Target, bacterial endonuclease III: MPSPKYPSTVWDVAAALQNRYRDFNHYNLKNPLDELLFIICSTKTGEASYRSTFRSLKETFPTHYQIAEAPAEYIARPIVSGGLSNQKAKSIRELLDIIVEKFGEPTLKPLRKMGDEEAEAFLLSLPGVGKKVARCVLMYSLGRQVFPVDTHCWRIARRLGWVRPTQKDKHCAPRDMDRLQSKIPPELRYSLHVNMISLGREICTPTAPRCDECPVSTWCPKINAH

Starting nanobody (VHH): QVQLVESGGGPVEAGGSLRLSCAASGRTSSILRMAWFRQAPGKEREFLSVLYWRYNVASIADSVKGRFTMSRDPAKITVYLQMNGLKPEDTAVYYCAAITEFSPEPLDSPEQWTDWGQGTQVTVSS

Predicted starting complex, target first:
Amino acid sequence: MPSPKYPSTVWDVAAALQNRYRDFNHYNLKNPLDELLFIICSTKTGEASYRSTFRSLKETFPTHYQIAEAPAEYIARPIVSGGLSNQKAKSIRELLDIIVEKFGEPTLKPLRKMGDEEAEAFLLSLPGVGKKVARCVLMYSLGRQVFPVDTHCWRIARRLGWVRPTQKDKHCAPRDMDRLQSKIPPELRYSLHVNMISLGREICTPTAPRCDECPVSTWCPKINAH
Amino acid sequence: QVQLVESGGGPVEAGGSLRLSCAASGRTSSILRMAWFRQAPGKEREFLSVLYWRYNVASIADSVKGRFTMSRDPAKITVYLQMNGLKPEDTAVYYCAAITEFSPEPLDSPEQWTDWGQGTQVTVSS
Repeated sequence: MPSPKYPSTVWDVAAALQNRYRDFNHYNLKNPLDELLFIICSTKTGEASYRSTFRSLKETFPTHYQIAEAPAEYIARPIVSGGLSNQKAKSIRELLDIIVEKFGEPTLKPLRKMGDEEAEAFLLSLPGVGKKVARCVLMYSLGRQVFPVDTHCWRIARRLGWVRPTQKDKHCAPRDMDRLQSKIPPELRYSLHVNMISLGREICTPTAPRCDECPVSTWCPKINAH
Repeated sequence: QVQLVESGGGPVEAGGSLRLSCAASGRTSSILRMAWFRQAPGKEREFLSVLYWRYNVASIADSVKGRFTMSRDPAKITVYLQMNGLKPEDTAVYYCAAITEFSPEPLDSPEQWTDWGQGTQVTVSS
């Protein structure tokens, strides 16, 4: 296949962000099923609550075999503090049934033997799992060179001119996530993902970004930033 | 409403081996887990192992890990406890248990197990 054409600024932006933020990341669960469950528990949950919500789930069900046997109502009890506990528990119940049907056990370790595209397709087949969540599992737990696109990554990439939205409301559609990933060299994807989140929280915020303090301002056309 | 019958106990010399069997009958399609416990005279029941029926996966308690293993024959609806390197302190009544309804209680809590066998005596001589 022909080599993808990367934005001319991608290497400079990656280096500047790594110098500022050092690839700092709080999300590092080695087990991919634990990572998936953690992300589901964290949905629409305040940062102060989401770790304790997941800890409560793991304390109630120390093994995946125990949670895989549990009716949804029992799964909901330890995660009530994280909000939407009935909806999250239903999703967890359903995805565990699909995982067990596919692999014979409540485990995502077989994904380690799959290529990136096959593993992503399986994760996407799970209820409630979109492309961002699937790529988070692949990147954080399986070490894959994929690019999860959250709201920070999407906003920053648009402002940098690396992508243009395909939707009128500038929403990041699934195909937009693929286009952004293709603009990033595989070896830079982890670092850019985690550091763009830090940049998006601290400086390149949704409203009133502080471009005068931005470590990548030199390379940024600030498209629709103001 | 699962009936459990243990067999295979008896006297054995230290260092020897035994295989216990537990055959299940009745509403066996409801079985979620099966377990082995033991109770030495004057002591409380001690959890030894659990088998998650659907997955055919067993977990062994640390106190007997390396010496005991658990397995099943799904055609006979039977679980086994293979006991090797037996010691006099393994002398106990060995119980099979099953759970047919989900329980959030710890695995080693006898209260979670809904059905119990009558037990089989294992006596390990010096």

The site is a patch of helices and loops around target Glu69, which forms a salt bridge with binder Arg33 in CDR1. From CDR2, Tyr52 lies against target Tyr65, Gln66 and Glu69, while Tyr55 and Val57 also meet target Tyr65. From CDR3, Phe102 and Pro104 share target Tyr74. Numbering is sequential along each chain and follows no antibody scheme. Every structure and binding outcome here comes from prediction, not measurement.

## Mutant 1

R33Q/F102P/L107Y is predicted to be strongly damaging relative to the starting design, the current lead. Glutamine cannot keep the salt bridge to target Glu69, and proline removes the aromatic ring that meets target Phe61, Glu69, Ala70, Pro71 and Tyr74. Binder Leu107 only grazes target Gln66, so the first two losses are likelier causes, although the mutant cannot be placed reliably.

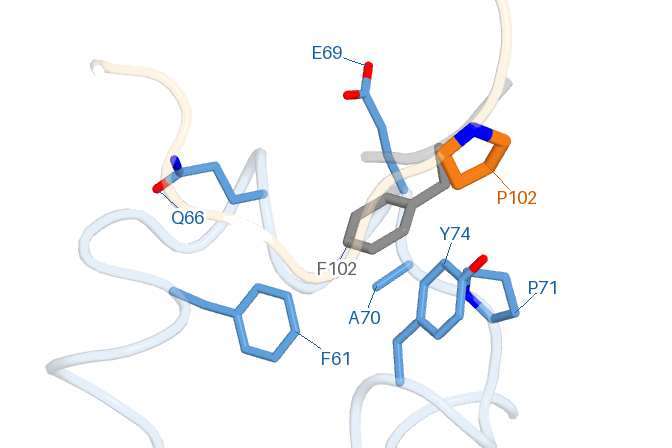
F102P is shown with the old side chain gray, the new one orange, and target residues including Phe61, Pro71 and Tyr74 blue. Only one of the repeated predictions is pictured each time, with dashes for its possible hydrogen bonds; a bond that most other predictions lack is treated as absent in the text.

## Mutant 2

Y52R/P104F is predicted to weaken binding sharply. Arginine could in principle pair with target Glu69, but it replaces a flat ring with a flexible, charged chain. Phenylalanine adds bulk where a compact proline meets target Tyr74. No dependable pose emerges, and either substitution could be responsible.

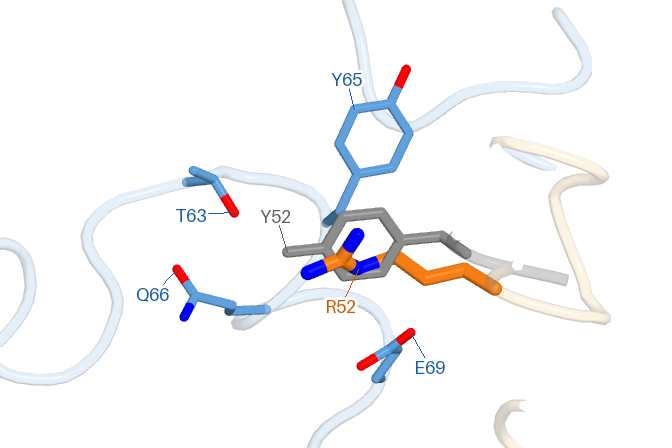
Y52R is shown beside target Tyr65, Gln66 and Glu69.

## Mutant 3

For Y55K/L107H, the prediction is a large loss of binding. In the current lead, Tyr55 spans target Tyr65, Val100, Glu105 and Pro106. A slender lysine probably covers that surface poorly, even with a glutamate nearby. The binding mode is uncertain, and the histidine's share is unknown.

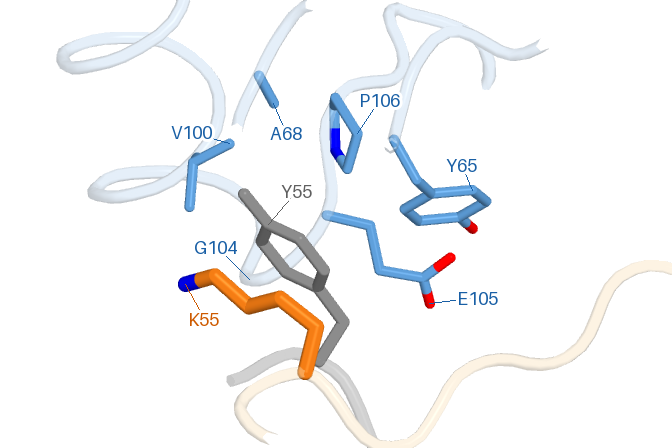
Y55K is shown among target Tyr65, Val100, Glu105 and Pro106.

## Mutant 4

F102W/P104V is predicted to be damaging, though less so than the earlier mutants. Both binder positions normally touch target Tyr74, and their new contacts are unresolved. Tryptophan retains an aromatic face but may be too large, while valine gives up proline's backbone restraint.

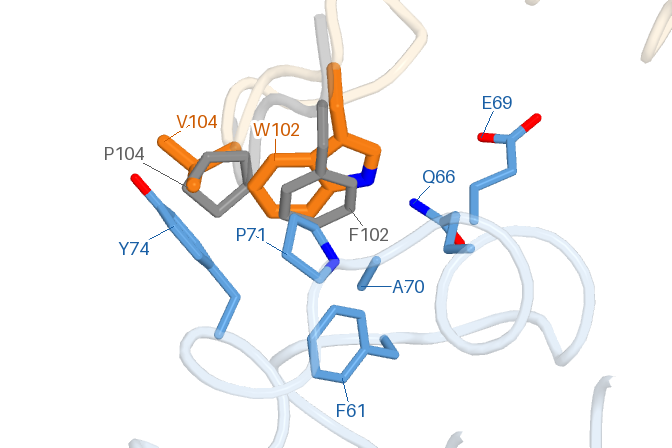
F102W/P104V is shown near target Phe61, Pro71 and Tyr74.

## Mutant 5

L32A/Y52W/Y55Q is predicted to weaken binding greatly. Binder Leu32 only brushes target Glu69, so suspicion falls on the two rings beside target Tyr65, one enlarged and one removed. No reliable complex is available to check this. The starting design remains the current lead.

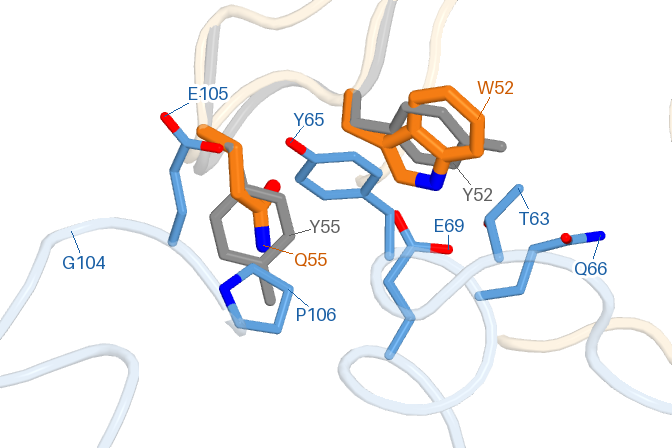
Y52W/Y55Q is laid onto the earlier design's pose beside target Tyr65, Glu69 and Pro106.

## Mutant 6

S30D/Y52F/E111D is predicted to be advantageous, and all three substitutions enter the current lead. Binder Phe52 keeps the contacts with target Tyr65, Gln66 and Glu69, so the tyrosine hydroxyl appears dispensable. Removing it may lower the cost of burying the ring. Binder positions 30 and 111 make no lasting contact before or after, but their contribution cannot be excluded.

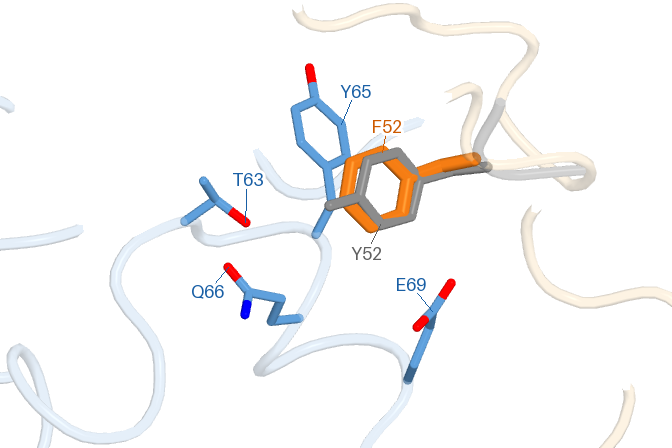
Y52F is shown against target Tyr65, Gln66 and Glu69.

## Mutant 7

R33S/F102V/P104V is predicted to be severely damaging against the new lead. Serine lacks the reach and charge that arginine offers target Glu69. The valines keep CDR3 hydrophobic, but probably reproduce neither the broad ring nor the proline's shape at target Tyr74. The mutant has no trustworthy pose.

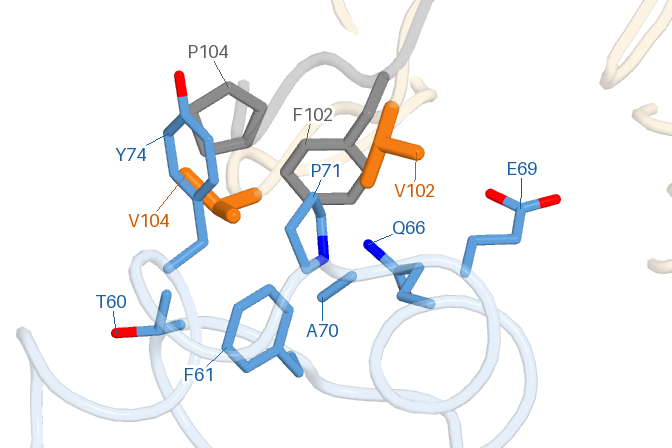
F102V/P104V is overlaid on the earlier design's pose near target Phe61, Pro71 and Tyr74.

## Mutant 8

With F52S/F102Y, binding is predicted to be much weaker. Binder Ser52 gains a hydrogen bond to target Glu69 but loses the ring's packing across Tyr65, Gln66 and Glu69. Binder Tyr102 retains the old contacts except target Phe61. The new hydrogen bond apparently fails to repay the packing lost at the two positions.

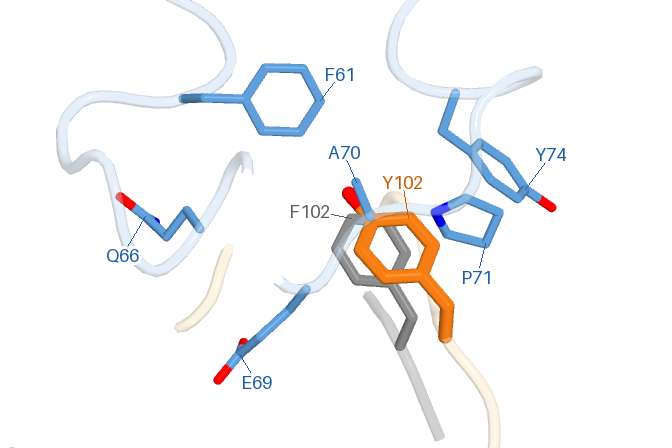
F102Y is shown with target Phe61, Glu69, Pro71 and Tyr74.

## Mutant 9

L32F/F52W/V57I is predicted to be highly damaging. All three side chains grow, and binder positions 52 and 57 already touch target Tyr65. Crowding is plausible, and would fit the other Trp52 result in mutant 5, but the new arrangement is too uncertain to show a clash.

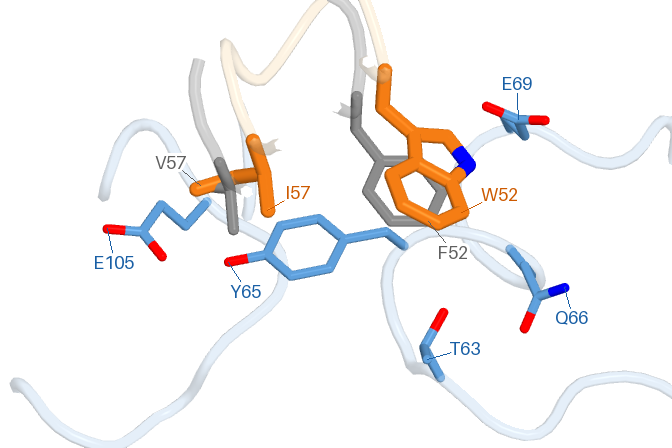
F52W/V57I is shown around target Tyr65, Gln66 and Glu69.

## Mutant 10

R33K/F52L/L107I is predicted to weaken binding drastically. Lysine keeps the charge but lacks arginine's forked hydrogen-bonding group for target Glu69, and leucine at 52 is hydrophobic but not flat. Isoleucine reshapes binder Leu107, which in the current lead rests against target Gln66. With no settled pose, the inference is only that matching charge and hydrophobicity is not enough.

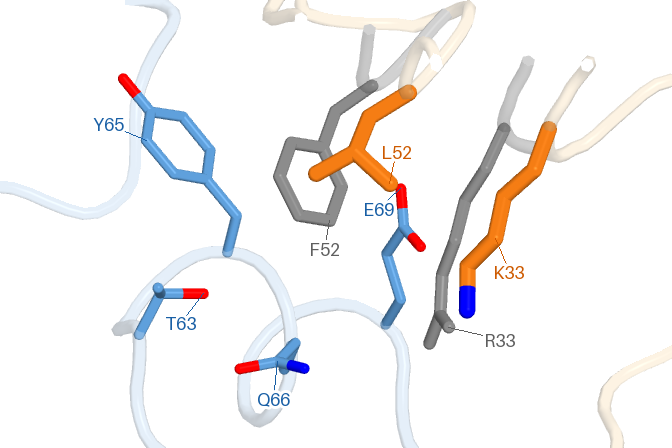
R33K/F52L is shown beside target Tyr65, Gln66 and Glu69.

## Mutant 11

I99L/P110Q is predicted to strengthen binding, and both substitutions are carried forward. Neither CDR3 position touches the target consistently, before or after, so the contacts do not explain the gain. An effect on the shape or flexibility of the loop is possible.

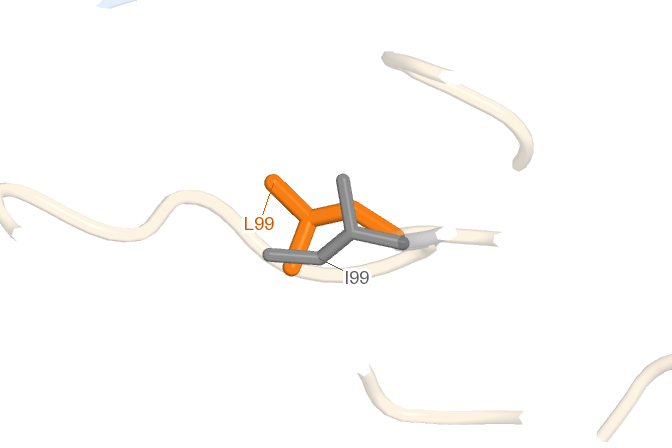
I99L is shown with no target residue close enough to draw.

## Mutant 12

R54N/V57Y/L107F is predicted to be very damaging. Binder Arg54 has only a glancing contact with target Val100. The other substitutions put large rings where smaller aliphatic side chains meet target Tyr65 and Gln66. They may overfill the interface, though the mutant's placement is unresolved.

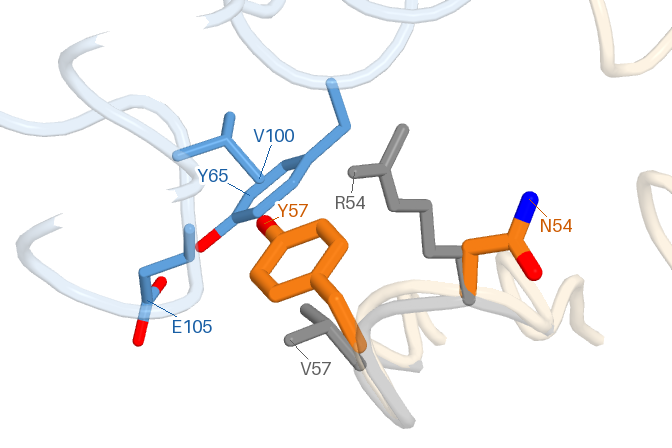
R54N/V57Y is laid onto the earlier design's pose near target Tyr65, Val100 and Glu105.

## Mutant 13

R33P/F52L/V57L brings a steep predicted drop in binding. Proline removes the salt bridge to target Glu69 and may distort the binder backbone. The leucines alter the surface facing target Tyr65, again taking away the ring at 52. No credible pose separates these effects.

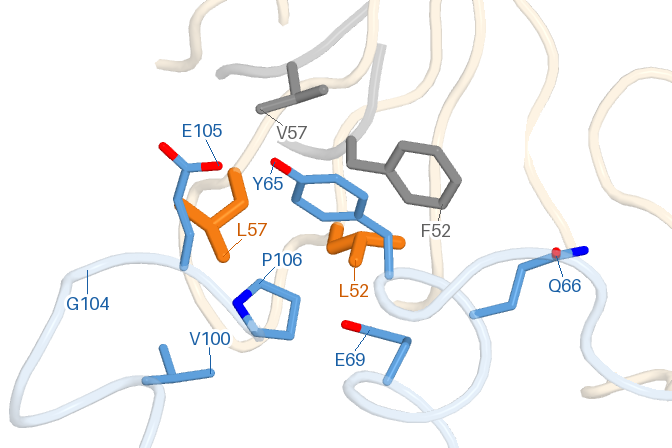
F52L/V57L is shown with target Tyr65, Gln66 and Glu69.

## Mutant 14

E105L/W113F is predicted to be advantageous and joins the current lead. Binder Glu105 skims target Gln66, whereas Leu105 has no persistent contact, nor does either residue at binder position 113. The contacts leave the gain unexplained. Removing a negative charge near an acidic site might help, but no mutant isolates that substitution.

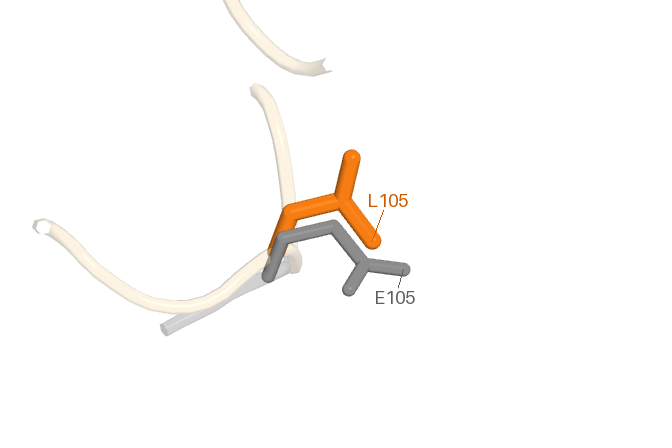
Binder substitution E105L is shown with no target residue near enough to draw.

## Final design and site preferences

The best design is mutant 14, carrying S30D/Y52F/I99L/E105L/P110Q/E111D/W113F. Its interface is modelled with confidence, and its predicted binding is far better than that of the start.

Final sequence: QVQLVESGGGPVEAGGSLRLSCAASGRTSDILRMAWFRQAPGKEREFLSVLFWRYNVASIADSVKGRFTMSRDPAKITVYLQMNGLKPEDTAVYYCAALTEFSPLPLDSQDQFTDWGQGTQVTVSS

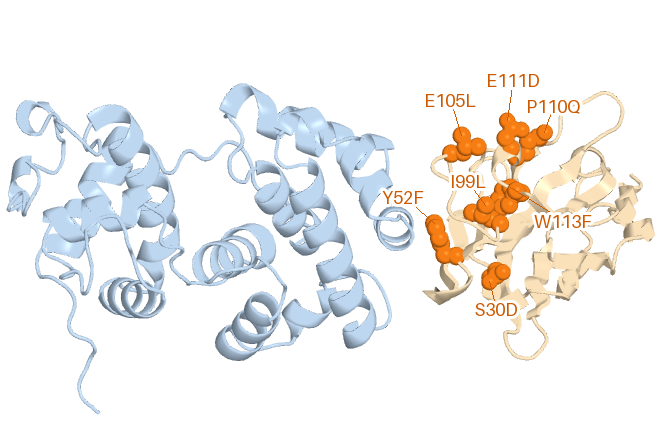
The final complex is shown with the target pale blue, the binder pale orange, and side chains that differ from the start as orange spheres.

The predictions favor preserving the contact core and varying its surroundings: of the retained substitutions, only Y52F lies in that core. Because every mutant combines substitutions, preferences at single positions are inferences.

The favored binder offers Arg33 to target Glu69, and Phe52 to target Tyr65, Gln66 and Glu69. It spreads Tyr55 over target Tyr65, Val100, Glu105 and Pro106, and sets Phe102 against the patch that includes target Phe61, Pro71 and Tyr74. Compact nonpolar side chains complete the fit, with binder Val57, Pro104 and Leu107 meeting target Tyr65, Tyr74 and Gln66, respectively. The predictions argue against replacing Arg33, trading the rings for polar or aliphatic side chains, enlarging positions 52 or 102 to tryptophan, and adding bulk at the smaller contacts.